# Side-chain swaps in a nanobody against a Mut7-C domain-containing protein

The target was a ubiquitin Mut7-C domain-containing protein from Bacillota, possibly just one domain of it.

Target sequence: MLITIELKGQLIWCVDKKKTIPIETFEGNLKDLIILLRLPESEIGMILVNQKKEPLSYCVKDNDHIIIVPVVGGG

Starting nanobody: QVQLVESGGGLVQAGGSLRLSCAASGITVSDNYMAWYRQDPGKQRALVARILIDDSIGYDDSVKGRFTISRDNAKNTVHLQMNSLKPEDTAVYYCNAIVTYNFRAYWGQGTQVTVSS

The target site comprised a strand (Ile21 to Ile23), a loop (Glu24 to Gly28) and helical residues Asp32, Ile35, Leu36 and Leu37, along with loop residues Val15, Lys18 and Arg38. Numbering runs sequentially along each chain, not by an antibody scheme.

All structures and binding outcomes here were computed predictions, not experimental measurements. Each mutant was built on and compared with the current lead, initially the starting nanobody, which could not be placed reliably on the target.

## Ile98→Val and Ala105→Leu

This pair of CDR3 swaps ranked worse. One shortened a hydrophobic side chain and the other enlarged one, but with neither design convincingly docked, contacts could not explain the result.

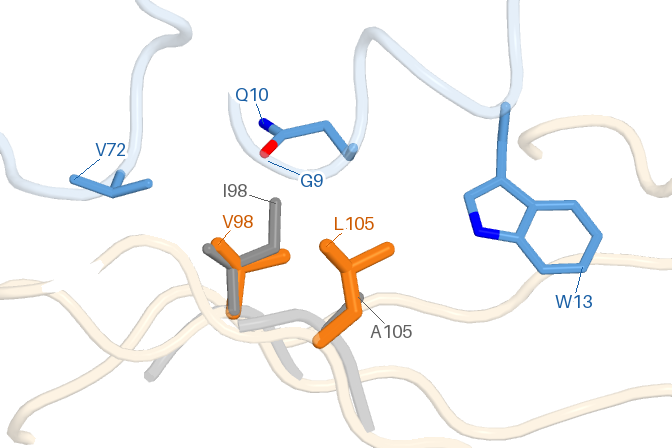
Ile98→Val and Ala105→Leu near target Gly9, Gln10, Trp13 and Val72, with the old binder laid onto the new pose (old side chains gray, new orange, target residues blue). Each close-up shows one of several predicted models, with close polar atoms joined by dashes; the description keeps to bonds found in a majority of the models.

## Tyr101→His

Exchanging this CDR3 ring for a smaller one was predicted to be neutral. The binding mode remained uncertain, and the starting design stayed the current lead.

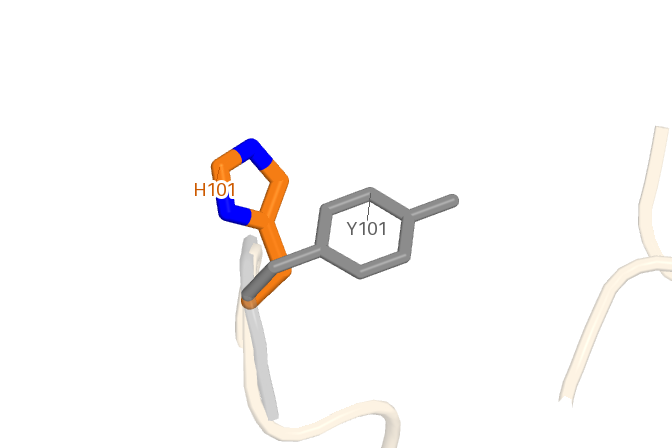
Tyr101→His, with no target residue close enough to draw.

## Asn102→Asp and Ala105→Ser

Computed binding went up with these CDR3 swaps, and both were carried forward. A credible pose emerged, in which Ser105 packed against the target's Thr25 and hydrogen-bonded to it, something alanine's methyl cannot do. Asp102 made no consistent contact. The serine offered the more visible explanation, but the swaps were never separated.

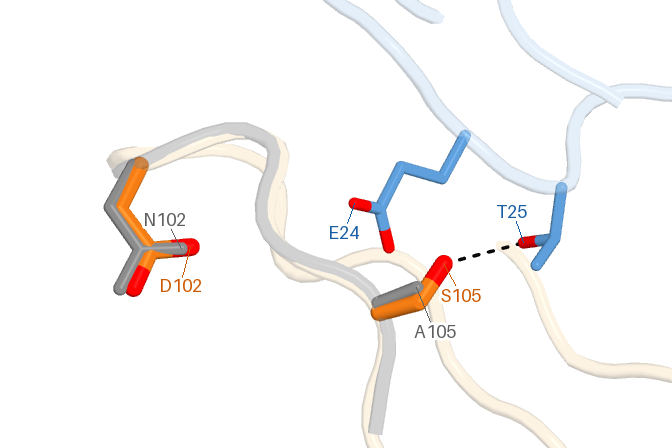
Asn102→Asp and Ala105→Ser, with target Glu24 and Thr25.

## Asp31→Met and Leu52→Val

The calculation disfavored this mutant. In the current lead, CDR1's Asp31 only grazed the target's Arg38, while CDR2's Leu52 rested on target Asp32 and Ile35. The pose became unreliable, perhaps because valine had less reach, or because a negative charge near the arginine was gone.

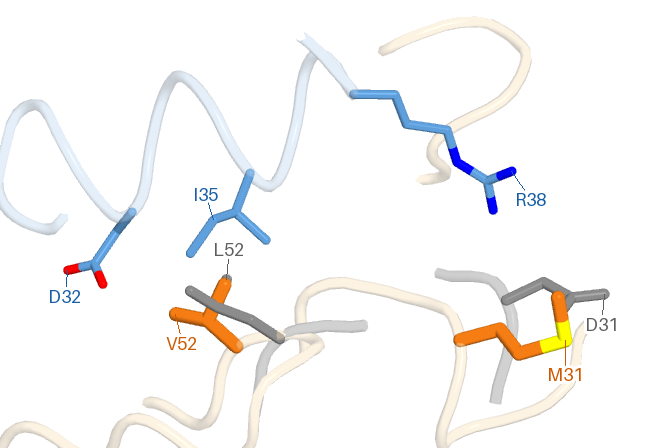
Asp31→Met and Leu52→Val, with target Asp32, Ile35 and Arg38.

## Arg50→Ile

On its own, this CDR2 swap was predicted to be strongly deleterious. Arg50 had formed a salt bridge with the target's Asp32. Isoleucine is short and uncharged, and the mutant no longer docked convincingly, suggesting that the charge pair anchored the complex.

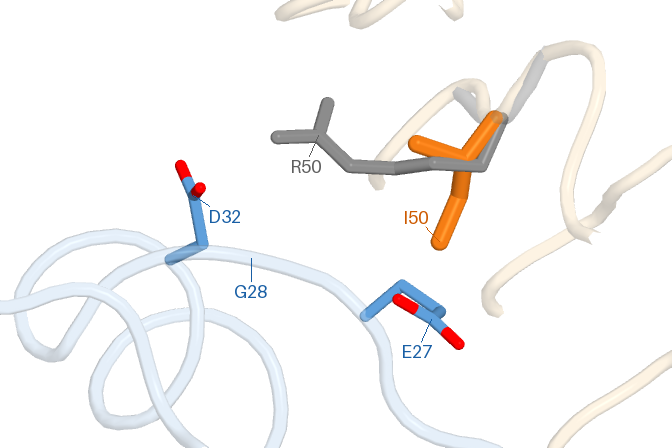
Arg50→Ile laid onto the earlier design's pose, with target Glu27, Gly28 and Asp32.

## Asp31→Leu and Tyr33→Val

The predicted effect of these CDR1 swaps was negative. Tyr33 had lain against the target's Phe26 and Leu36, a surface valine would struggle to cover, and no dependable pose remained. Asp31 again lost its charge near target Arg38, so either swap could have been responsible.

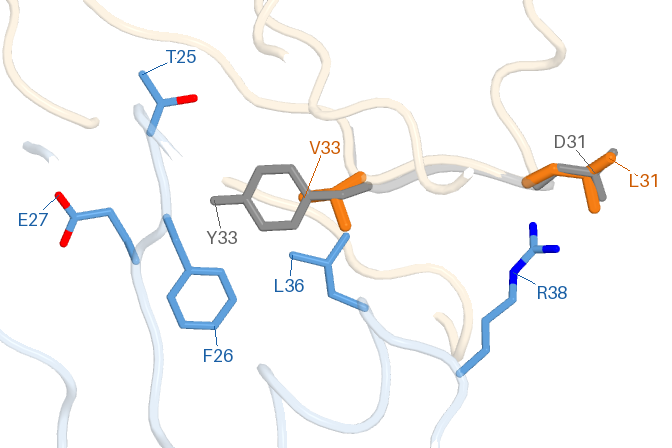
Asp31→Leu and Tyr33→Val, with target Thr25, Phe26, Glu27, Leu36 and Arg38.

## Tyr101→Asp and Ser105→Leu

This CDR3 mutant ranked far worse, and its placement was uncertain. Tyr101 had hydrogen-bonded to the target's Lys18 through its backbone, which need not depend on the side chain. Leucine at 105 removed the hydroxyl beside target Thr25 and added bulk. That seemed the likelier cause, although the new charge at 101 may have contributed.

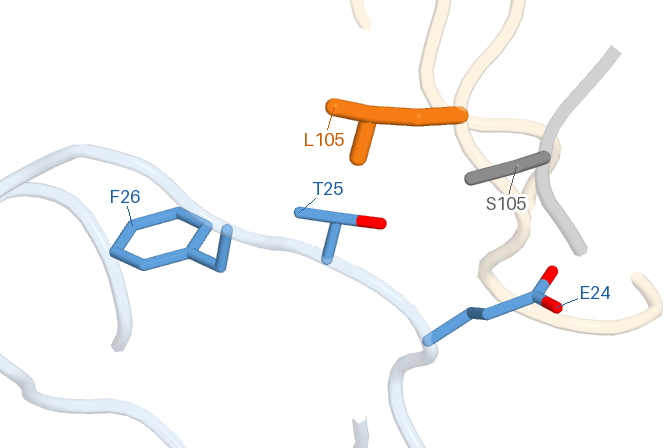
Ser105→Leu, with target Glu24, Thr25 and Phe26.

## Thr100→Ser

Removing a methyl group in CDR3 was predicted to be beneficial, and this mutant became the current lead. Thr100 had packed against the target's Arg38, whereas serine just brushed it. Elsewhere, the binder's Tyr33 gained a hydrogen bond to the backbone of target Thr25. The smaller residue may have let the nanobody settle better.

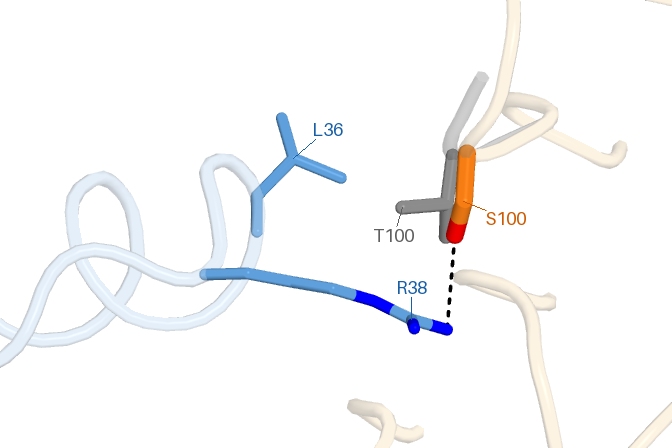
Thr100→Ser, with target Leu36 and Arg38.

## Ile53→Trp

Computed binding hardly moved with this CDR2 swap, which was not kept. Like isoleucine, tryptophan packed against the target's Ile35 and Arg38, and it added a hydrogen bond to the Ile35 backbone. The position evidently had room, but the extra contact brought no predicted gain.

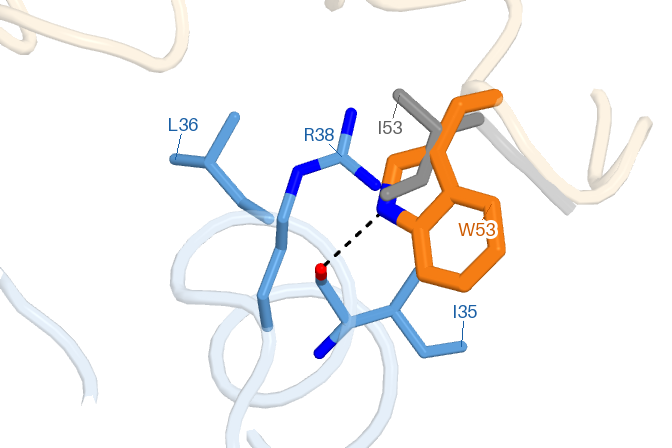
Ile53→Trp, with target Ile35, Leu36 and Arg38.

## Tyr33→Ser and Ser105→Asp

Together these swaps were strongly disfavored by the calculation. Tyr33 had hydrogen-bonded to the backbone of target Thr25 and Glu27 while covering Phe26 and Leu36, and serine is too short for both jobs. Ser105 had bonded to target Thr25 and the Glu24 backbone, where aspartate would bring a negative charge near an acidic residue. Either change could have cost the mutant its defined pose.

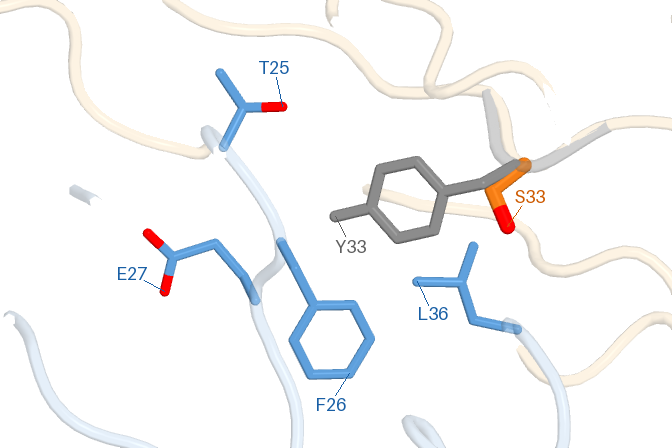
Tyr33→Ser laid onto the earlier design's pose, with target Thr25, Phe26, Glu27 and Leu36.

## Ile98→Thr and Ser100→Lys

Computed binding went down for this CDR3 pair, and the docking became doubtful. Ile98 had sat against the target's hydrophobic Ile23, Phe26 and Leu36, a poor setting for threonine's hydroxyl. Lysine at 100 would also put a long, positive side chain near target Arg38. Both were plausible liabilities.

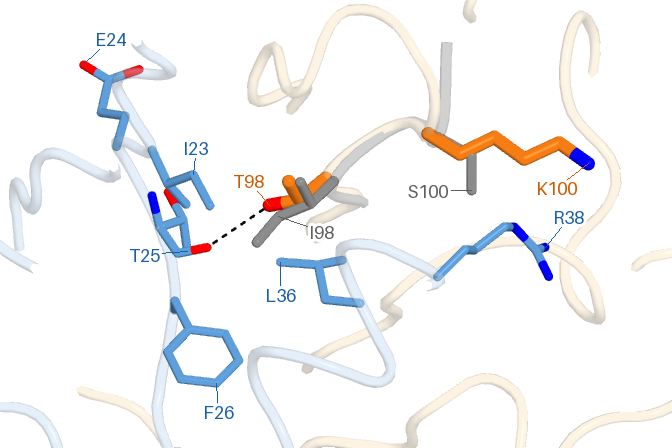
Ile98→Thr and Ser100→Lys, with target Ile23, Thr25, Phe26, Leu36 and Arg38.

## Asn96→Gln and Phe103→Ile

These CDR3 swaps had a large negative predicted effect. Asn96 had hydrogen-bonded to the target's Thr25, and Phe103 had packed against target Val15, Ile21 and Leu37. No trustworthy pose survived. Glutamine may have overshot its partner, and isoleucine may have underfilled the ring's space.

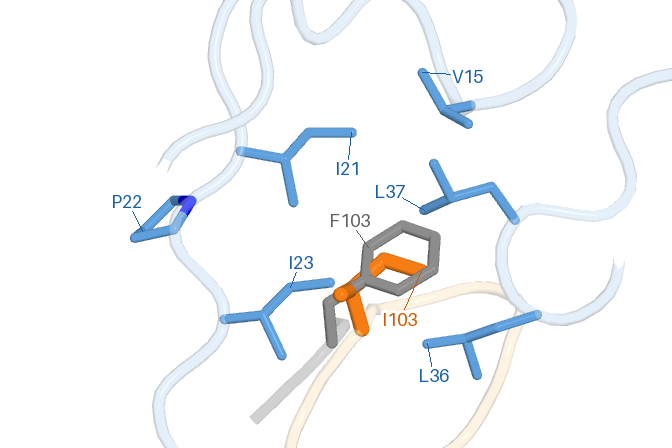
Phe103→Ile, with target Val15, Ile21, Ile23, Leu36 and Leu37.

## Leu52→Phe and Ile98→Tyr

The mutant with these two new rings ranked far worse and could not be placed with confidence. Leu52 had fitted against the target's Asp32 and Ile35, and Ile98 against target Ile23, Phe26 and Leu36. Crowding was a reasonable guess, particularly at 98, where tyrosine also brought a hydroxyl to a greasy surface.

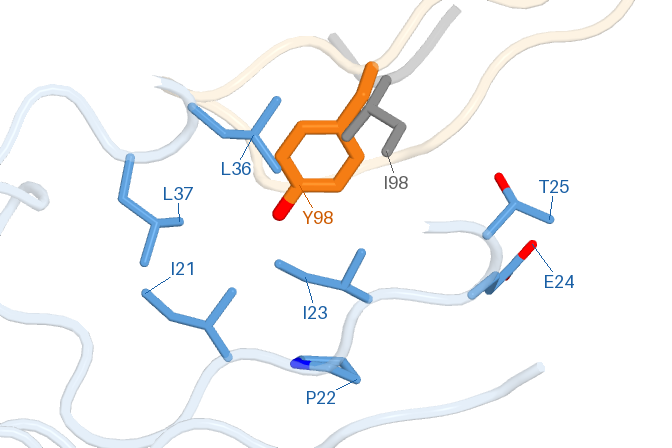
Ile98→Tyr, with target Ile21, Ile23, Thr25, Leu36 and Leu37.

## Leu52→His and Asp54→Ile

This CDR2 pair was predicted to be neutral and was not retained. His52 stayed on the target's Asp32, traded Ile35 for Phe26, and hydrogen-bonded to the Glu27 backbone, so a ring could fit here. Ile54 packed on target Ile35 as aspartate had.

Among neighboring binder residues, Ser56 gained a hydrogen bond to target Asp32, Arg50 packed on Glu27, and Ile53 shifted from Arg38 to Leu36. Tyr33, however, lost its packing on target Phe26 and Leu36. Gains and losses apparently cancelled.

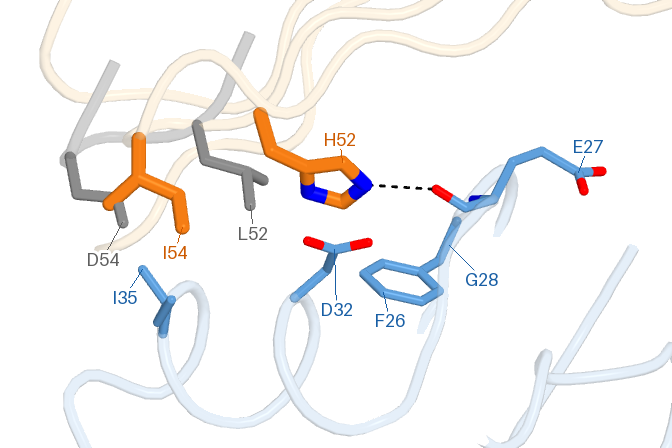
Leu52→His and Asp54→Ile, with target Phe26, Glu27, Gly28, Asp32 and Ile35.

## Phe103→Asp

Computed binding fell sharply with this single CDR3 swap. A small charged group replaced the ring that had covered the target's Val15, Ile21 and Leu37, and the pose was no longer dependable. Together with the isoleucine mutant, this suggested a need for a large hydrophobic side chain here.

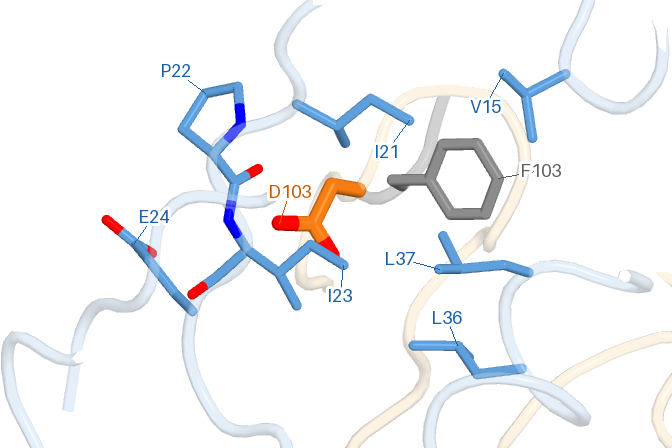
Phe103→Asp laid onto the earlier design's pose, with target Val15, Ile21, Ile23, Leu36 and Leu37.

## Asp54→Val and Gly58→Lys

The calculation strongly favored these CDR2 swaps, and both were kept. Gly58 had made no lasting contact, whereas Lys58 formed a salt bridge with the target's Glu27. Val54 remained on target Ile35, now as a nonpolar partner, and the binder's Asn96 gained packing on target Thr25. Both swaps also made CDR2 more positive opposite an acidic surface. The salt bridge was an appealing explanation, but neither swap was tested alone.

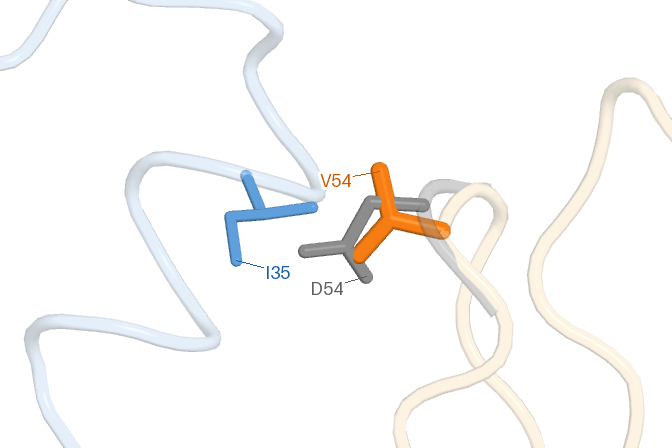
Asp54→Val, with target Ile35.

## The resulting nanobody

The best design carried Asp54→Val, Gly58→Lys, Thr100→Ser, Asn102→Asp and Ala105→Ser. It ranked far better than the start, with a moderately confident predicted interface.

Final sequence: QVQLVESGGGLVQAGGSLRLSCAASGITVSDNYMAWYRQDPGKQRALVARILIVDSIKYDDSVKGRFTISRDNAKNTVHLQMNSLKPEDTAVYYCNAIVSYDFRSYWGQGTQVTVSS

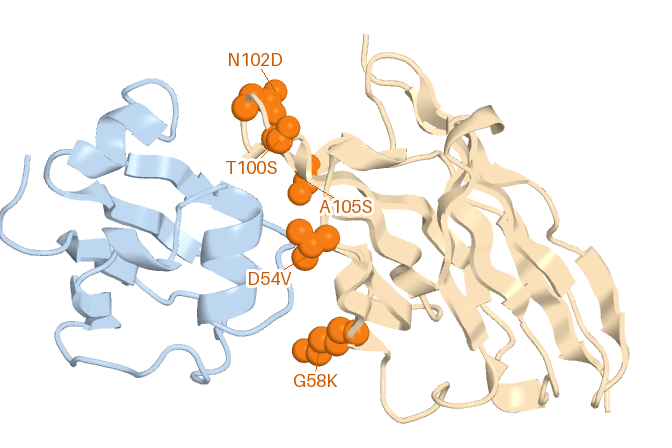
The whole final complex, with the target pale blue, the binder pale orange and side chains that differ from the start as orange spheres.

## What this target wants from a binder

The predictions favored covering the target's hydrophobic surface with well-fitted side chains: an aromatic Phe103 on Val15, Ile21, Ile23, Leu36 and Leu37, and an aliphatic Ile98 on Phe26 and Leu36. The binder's Tyr33 both packed there and bonded to the target's loop backbone. Binder Leu52, Ile53 and Val54 surrounded target Ile35, and this edge accepted some alternatives.

They also favored positive charges facing the target's acids, with Arg50 on Asp32 and Lys58 on Glu27. Around target Thr25, the preferred design used small polar Asn96 and Ser105, supported by framework Tyr37 and Trp107. Near target Arg38, it had a small serine at 100 and a backbone hydrogen bond from Asp31.

The clearest things to avoid, by these predictions, were losing Arg50 and putting an acid at 103. Shrinking Tyr33, replacing Ile98, and placing leucine or aspartate at 105 also accompanied poorer rankings, though only in paired swaps.